# Mutating a nanobody against a Polaribacter DUF4402 protein

Target, a DUF4402 domain-containing protein from Polaribacter: MKSLYKYDTYIKLLFLVALCYTKKTSGQPPVLPQRAITVYASQNLNFGLFYDSDGSGGSVTLDSQGNRTVTGTINTLPSYPGTPALFEIKLCQGRAITISYQPTSILTAANGDEIILEIGPTQKGGNGAVFATENNCNFITILRVGGTLIIPPNTKAGIFSGDFEISFDQQ

Starting nanobody (VHH): QVQLQESGGGLVQPGGSLRLSCAASGSINDGNIVGWYRQAPGKQREPVAISFSEDEIKYAEPVKGRFTISRDNAQNKVYLQMNSLKPEDTAVYYCWLFNLKALEESWGQGTQVTVSS

Co-folded model of the target and the binder:
Amino acid sequence: MKSLYKYDTYIKLLFLVALCYTKKTSGQPPVLPQRAITVYASQNLNFGLFYDSDGSGGSVTLDSQGNRTVTGTINTLPSYPGTPALFEIKLCQGRAITISYQPTSILTAANGDEIILEIGPTQKGGNGAVFATENNCNFITILRVGGTLIIPPNTKAGIFSGDFEISFDQQ
Amino acid sequence: QVQLQESGGGLVQPGGSLRLSCAASGSINDGNIVGWYRQAPGKQREPVAISFSEDEIKYAEPVKGRFTISRDNAQNKVYLQMNSLKPEDTAVYYCWLFNLKALEESWGQGTQVTVSS
């Protein structure tokens, strides 16, 4: 399932069905933790509109609640805000979930300029965080994911896009 | 700072069409992002259609396929063609411009669009 991020971040979702490792040396029945995890990306990671007032570079951090903070000579336009990524996670048999992701990705503009995206932290913590889910199939857990853009000096105006992958492993 | 003047709003029945026009006091062709926002009663102002360049346009999901933004660079005008209007399109519509060279944002005064039977 792919999610499109307005102003240009795409997510590739990886579903991992964690199989319990059993070594069949005793004939014990295998335990199959066939816990279908369903993840739907319902909102793109989008940093909104921002500019560099003198070209010195800096950063834009979008937290998991959608608030932007900046460093360097970067400024945001409040009229065009950002949004965190939203994932809707459903487990029919409530357990713990481990979040994993590559910590950085590259966003690219048409002119070949690049900026670095640092993923997270998520609302549930950083890379490798573990959180419990509801112990029934009728609840959807919402995960909000923010990030930080690292913007080099002399980056030209453009629309920057890319993708990142986030993995959810049930315990 | 560029001044923006909207026109073309009014009362229209559901399913009707309107064309909004925005006259700019300066060039829109020289490194400007242009667009349309709207604000319904009791709601926050939201983007409707943004033209980042002549080739890069983004529409809000509720208006995709119904609204079309266009530019007339020779006359320094921005248009919003609104088709298949619905009551939920009722709002004050604002022309918006961001000048990439001056790093300045400009807003029009707004024009009321009312869609009711």
């Amino acid at each position: 399932m792919k999610s499109l991020y307005k102003y240009d971040t795409y997510i590739k979702l990886l579903f991992l069905v964690a199989l319990c490792y059993t070594k069949k040396t005793s004939g014990q029945p295998p335990v199959l933790p066939q816990r279908a995890i369903t993840v739907y990306a319902s909102q793109n990671l989008n940093f909104g509109l921002f500019y560099d007032s003198d070209g010195s570079g800096g950063s834009v951090t979008l937290d998991s609640q959608g608030n932007r903070t900046v460093t360097g000579t970067i400024n945001t336009l409040p009229s065009y805000p950002g949004t965190p990524a939203l994932f809707e996670i459903k487990l029919c048999q409530g357990r713990a979930i481990t979040i994993s992701y590559q910590p950085t990705s590259i966003l690219t503009a048409a002119n070949g300029d690049e900026i670095i995206l640092e993923i997270g932290p998520t609302q549930k913590g950083g890379n490798g965080a573990v959180f419990a889910t509801e112990n029934n199939c009728n609840f959807i857990t919402i995960l909000r994911v923010g990030g930080t853009l690292i913007i080099p000096p002399n980056t030209k105006a453009g629309i920057f896009s890319g993708d990142f992958e986030i993995s959810f492993d049930q315990q | 700072q560029v001044q923006l003047q909207e026109s073309g709003g009014g009362l229209v029945q559901p399913g009707g069409s309107l064309r909004l026009s925005c006259a700019a006091s300066g060039s829109i062709n020289d490194g400007n992002i242009v667009g349309w926002y709207r604000q319904a009663p009791g709601k926050q102002r939201e983007p409707v259609a943004i033209s980042f360049s002549e080739d890069e346009i983004k529409y809000a999901e509720p208006v995709k396929g119904r609204f079309t933004i266009s530019r007339d660079n020779a006359q320094n005008k921005v248009y919003l063609q609104m088709n298949s209007l619905k009551p939920e399109d009722t709002a004050v519509y604002y022309c918006w411009l961001f000048n990439l060279k001056a790093l300045e944002e400009s807003w029009g005064q707004g024009t009321q669009v009312t869609v009711s039977s």

The target site combined largely hydrophobic strand residues, including L13, F15, L49, Y51, L77 and I159, with loop residues such as I11, S53, S79 and Y80. All structures and binding effects described here were computed, not measured.

Numbering is sequential along each chain and follows no antibody scheme. All mutations were in the binder and were made on the parent sequence, the best design so far. The starting nanobody could not be placed reliably on the target.

## Trial 1

I33M in CDR1, F52G and E56A in CDR2, and E105R in CDR3 replaced residues with no established contacts. Predicted binding was weaker. The variant also lacked a reliable pose, so contacts could not explain the loss.

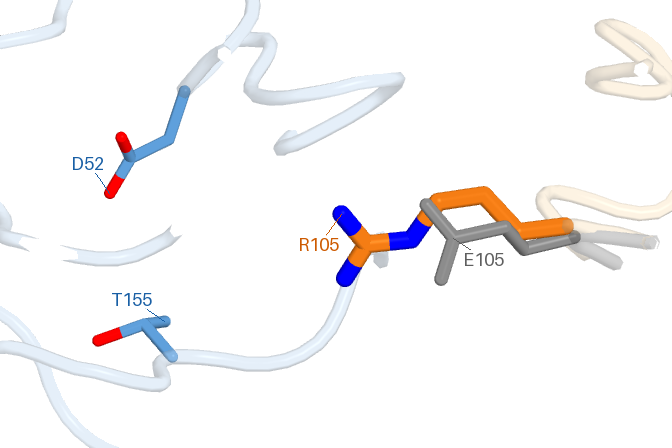
E105R near target D52 and T155, with the old side chain gray, the new one orange and target residues blue. The close-ups each come from a single predicted structure, whose polar contacts are dashed; a bond that most other predictions lack is treated as absent in the text.

## Trial 2

I50L and K58R were conservative changes to CDR2 residues whose partners were unknown. The variant was inferior by the score. Hydrophobicity and charge were preserved, but no clear binding mode emerged.

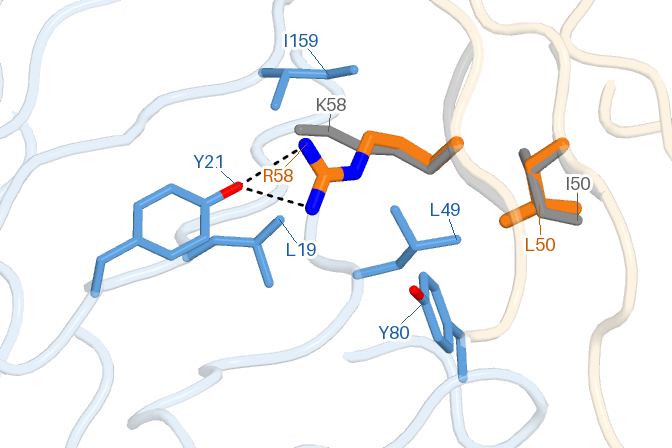
K58R and I50L with target L49, Y80 and I159.

## Trial 3

F52W enlarged a CDR2 ring, and L103D put a charge into CDR3; neither old residue had defined contacts. The pair came out behind in the prediction. Placement remained uncertain, and the starting design stayed the parent sequence.

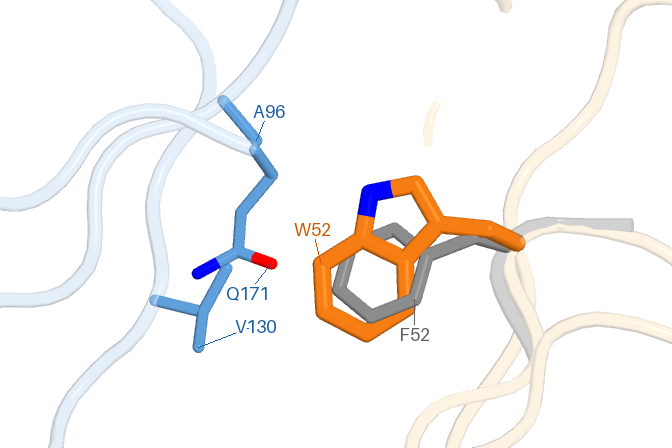
F52W with target A96, V130 and Q171.

## Trial 4

N99S shortened a polar side chain and L100F added a ring, at CDR3 positions without known partners. Predicted affinity increased, and both mutations were carried forward. The binder now had a defined pose, yet neither new residue touched the target consistently. An effect on loop shape was possible, but the contacts did not explain the gain.

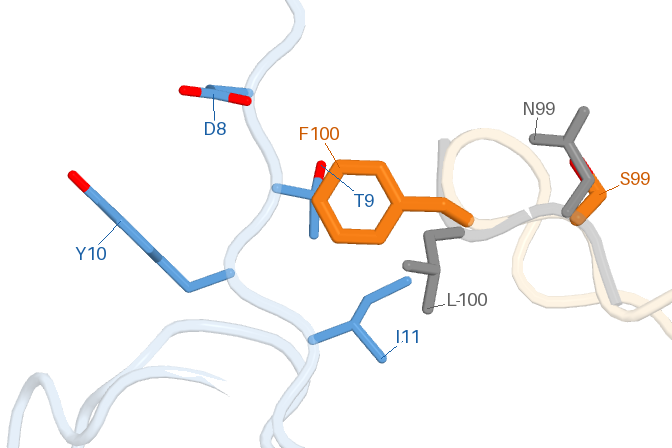
L100F and N99S with target T9, Y10 and I11.

## Trial 5

I33D charged a position with no steady contact, while F52Y added a hydroxyl to the ring lying against target L49 and I159. Predicted binding was much weaker. The pose became unreliable, perhaps because polar groups were costly to bury near these aliphatic side chains.

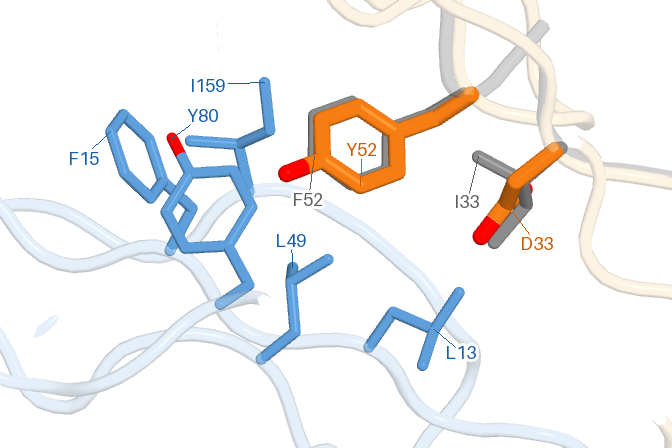
F52Y and I33D with target L13, L49 and I159.

## Trial 6

F52M, K58F and W96M accompanied the reversion F100L. F52 and CDR3 residue W96 had both rested on target L49, with F52 also reaching I159; K58 had grazed target Y80, and F100 had no steady partner. The variant was a far poorer predicted binder, with no dependable pose. Removing both rings from target L49 was a plausible cause, though not an isolated one.

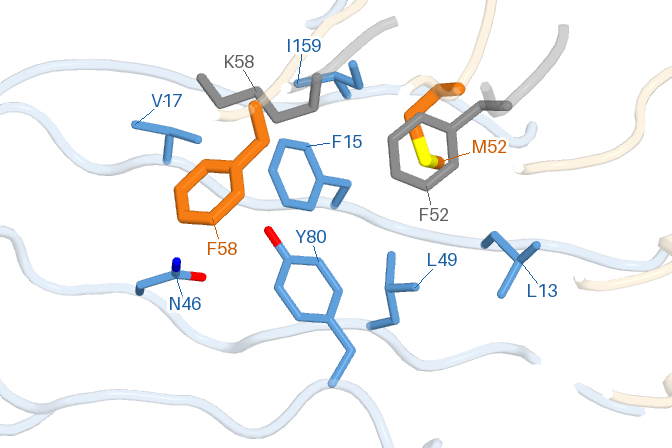
F52M and K58F with target L49, Y80 and I159.

## Trial 7

I50L moved the branch of a side chain packed against target Y80, and E105N shortened and neutralized a hydrogen-bond partner of target S79. Predicted affinity decreased sharply, and the binder's placement became uncertain. Asparagine may have been too short to reach the serine, although I50L had now appeared in two losing variants.

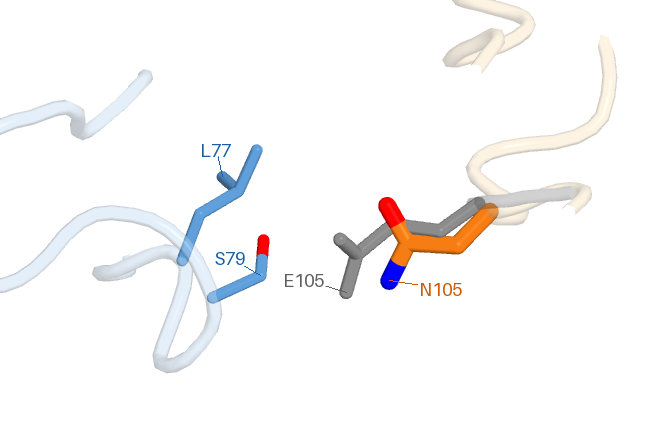
E105N with target L77 and S79.

## Trial 8

I33V, E56Q, F98Y and L103G spanned all three CDRs. I33 had no steady partner, whereas E56, F98 and L103 had lain against target I159, L77 and Y51, respectively. This combination came out far behind in the prediction and had no settled pose. Glycine would remove the packing on target Y51 and loosen CDR3, but the other mutations could have contributed.

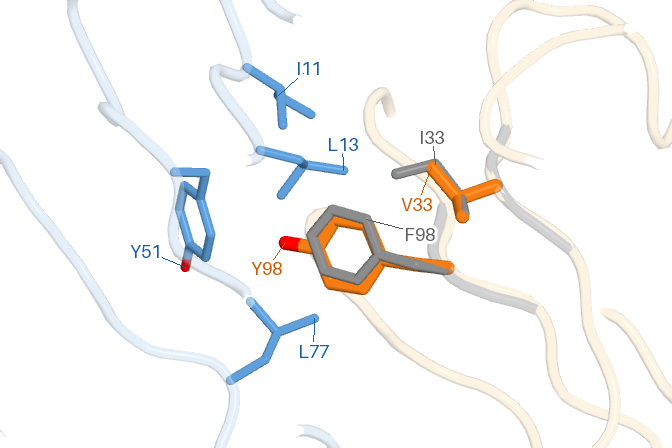
F98Y and I33V with target L13, Y51 and L77.

## Trial 9

E56V replaced the glutamate against target I159, and L103W enlarged the leucine against target Y51. The result was far inferior by the score. No trustworthy pose remained; tryptophan may have crowded its neighbors, or valine may have lacked glutamate's reach and polarity.

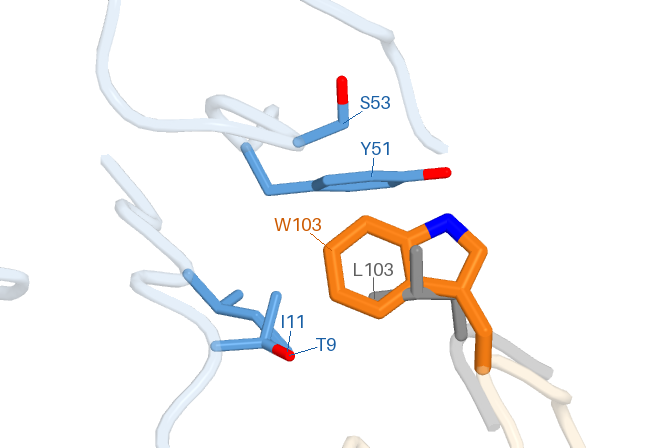
L103W with target I11, Y51 and S53.

## Trial 10

D30E lengthened a CDR1 residue without steady contacts, while F98H changed the ring resting on target L77. Predicted binding was far weaker, and the pose was no longer clear. The smaller, more polar histidine seemed the likelier cause, since it would cover a leucine less well.

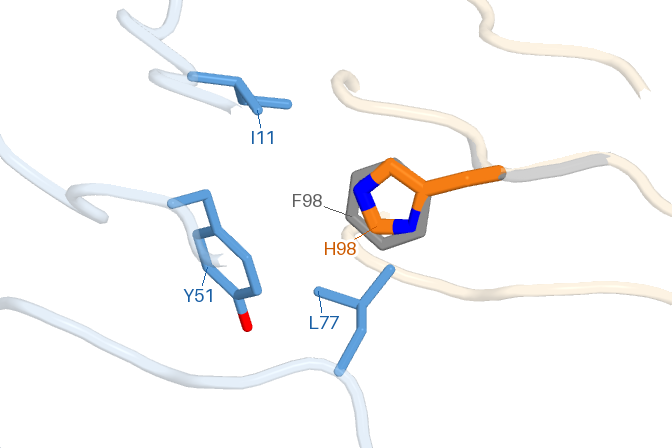
F98H with target I11, Y51 and L77.

## Trial 11

I33E and K58E introduced acids, and W96M and F98M exchanged rings for flexible chains. I33 had no steady contact, K58 had brushed target Y80, and the rings had covered target L49 and L77. Predicted affinity decreased greatly. The binder could not be placed with confidence, possibly reflecting lost aromatic packing, added charge near a hydrophobic surface, or both.

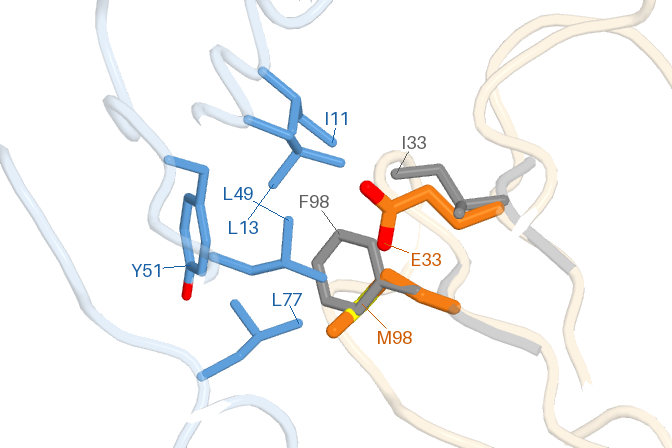
I33E and F98M with target L13, L49 and L77.

## Trial 12

I33L reshaped a residue with no steady partner, and I50W enlarged one packed against target Y80. Predicted binding was about the same, so the parent sequence was retained. In a shifted pose, L33 reached target L49 and W50 stayed on target Y80. Binder F52 left target L49 and gained A157 and G158, so gains and losses may have cancelled.

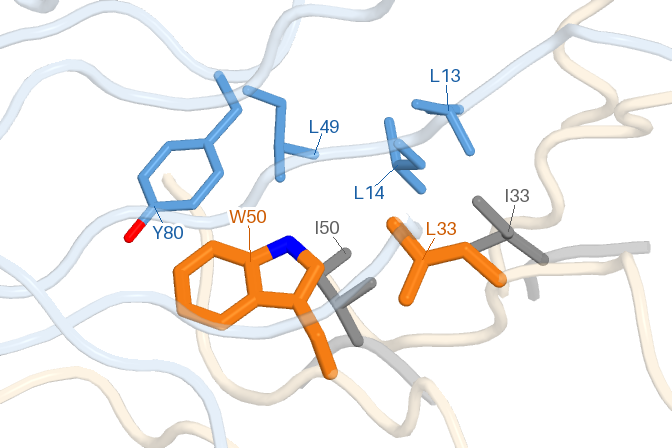
I33L and I50W with target L13, L49 and Y80.

## Trial 13

F98Y added a hydroxyl to the ring on target L77, and F100W enlarged a ring without consistent contacts. The variant was a much poorer predicted binder and lost its defined pose. Every variant altering F98 had now fared badly, suggesting a preference for phenylalanine, although it was never mutated alone.

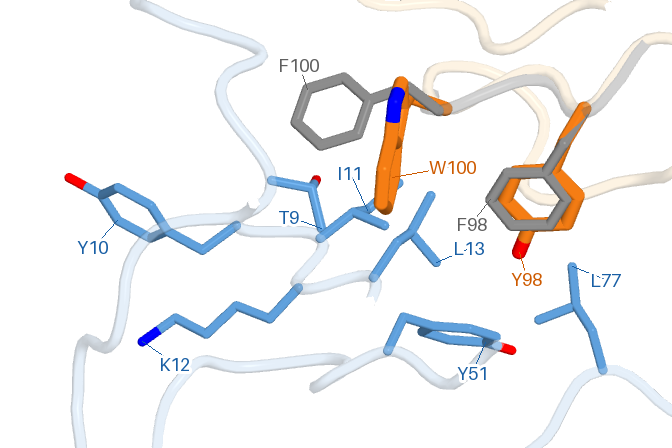
F100W and F98Y with target I11, Y51 and L77.

## Trial 14

I57L and K58L placed adjacent leucines in CDR2, where I57 had no steady contact and K58 had only skimmed target Y80. Predicted binding was much stronger, and this variant became the parent sequence.

The pose shifted, with L58 packing against target Y80 and L57 lightly touching target I159. Binder E56 gained contact with target G158, and framework Y37 traded its hydrogen bond to the backbone of target S79 for one to the side chain. Replacing a charge with a compact hydrocarbon probably suited this nonpolar surface, but the two mutations were not separated.

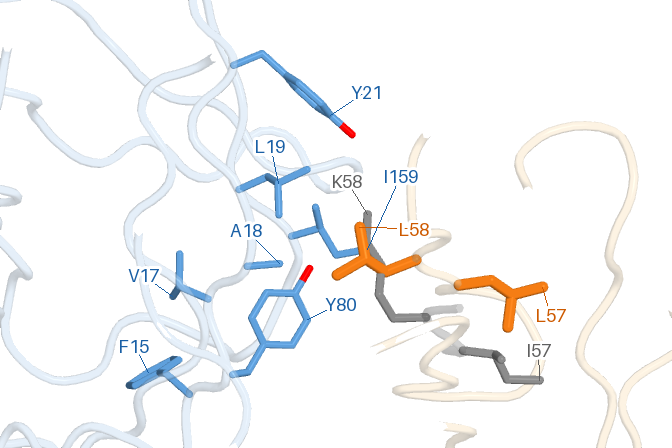
K58L and I57L with target F15, Y80 and I159.

## Trial 15

F52Y altered the ring against target L49 and I159, while L58F enlarged the leucine on target Y80. The pair came out far behind in the prediction, without a reliable pose. Each substitution had appeared in an earlier large loss, so either a buried hydroxyl at 52 or excess bulk at 58 could have been responsible.

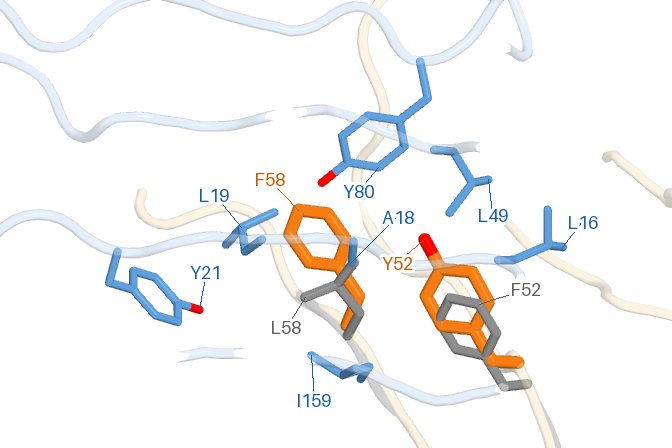
F52Y and L58F with target L49, Y80 and I159.

## Trial 16

E56Q neutralized a residue that packed against target G158 and I159 and hydrogen-bonded to the latter's backbone. L103Y replaced the leucine on target Y51. Predicted affinity was essentially unchanged, and neither mutation was kept.

Q56 lost the hydrogen bond and made only glancing contact, while Y103 packed against target Y51 and S53 and hydrogen-bonded to the S53 backbone. The CDR3 gain may have offset the CDR2 loss.

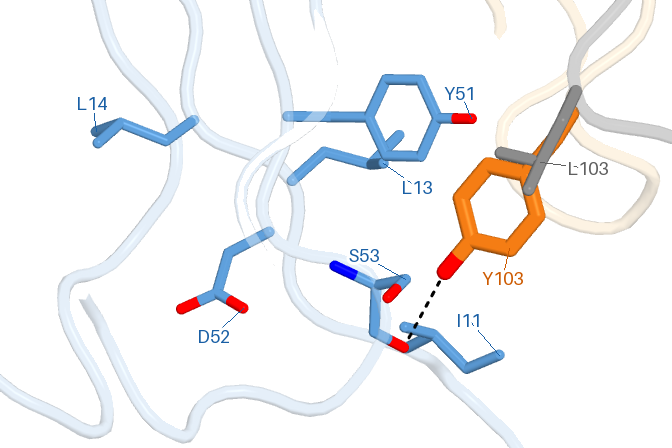
L103Y with target Y51, D52 and S53.

## Trial 17

N29L, G31D and I33V changed CDR1 residues without steady contacts, and F52I removed the ring against target L49 and I159. The variant was superior by the score, and all four mutations were kept.

V33 now packed against target L13, while L29 and D31 found no consistent partners. I52 merely brushed target F15, G158 and I159, and binder E56 lost its packing on G158. The V33 contact may have helped, but no mutation could be credited alone. A ring at 52 was evidently dispensable in this background.

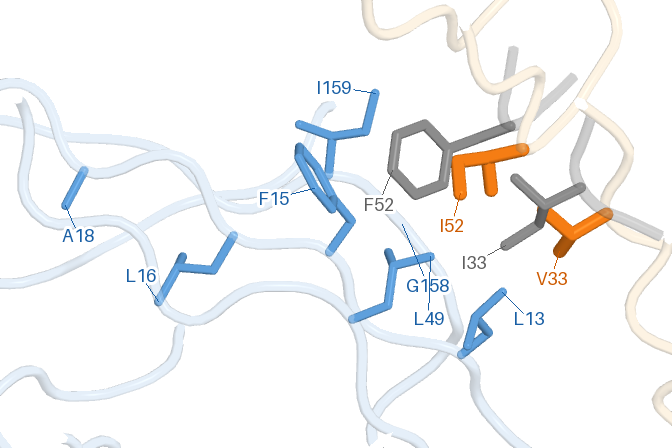
F52I and I33V with target L13, F15, G158 and I159.

## The final design

Trial 17 gave the best design, a far better predicted binder than the start. It carried N29L, G31D, I33V, F52I, I57L, K58L, N99S and L100F, and its interface was modelled with confidence.

Final sequence: QVQLQESGGGLVQPGGSLRLSCAASGSILDDNVVGWYRQAPGKQREPVAISISEDELLYAEPVKGRFTISRDNAQNKVYLQMNSLKPEDTAVYYCWLFSFKALEESWGQGTQVTVSS

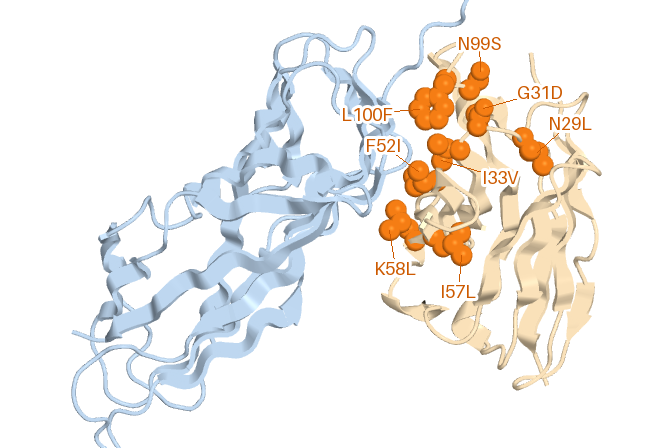
The final complex, with the target pale blue, the binder pale orange and side chains differing from the start as orange spheres.

## What the predictions favored

The predictions favored broad hydrophobic coverage by CDR3: W96 on target L49, F98 on target Y51 and L77, and L103 on target I11, Y51 and S53. F100, initially without a steady partner, ended against target I11, K12 and L13. Compact aliphatic residues suited the other loops, with V33 on target L13, I50 on target Y80, and L58 finally on target F15 and I159. Framework P47 and W107 added packing on target Y80 and S79, respectively.

Polar side chains were favored where they had hydrogen-bond partners: Y37 and E105 with target S79, and E56 with the backbone of target I159.

Because mutations always came in groups, the cautions remained inferences. The predictions argued against replacing W96, F98 or E105, and against acids at 33, tyrosine at 52, a charge or phenylalanine at 58, and glycine, aspartate or tryptophan at 103. Tryptophan at 50 and tyrosine at 103 were tolerated in the combinations tried, with no net predicted gain.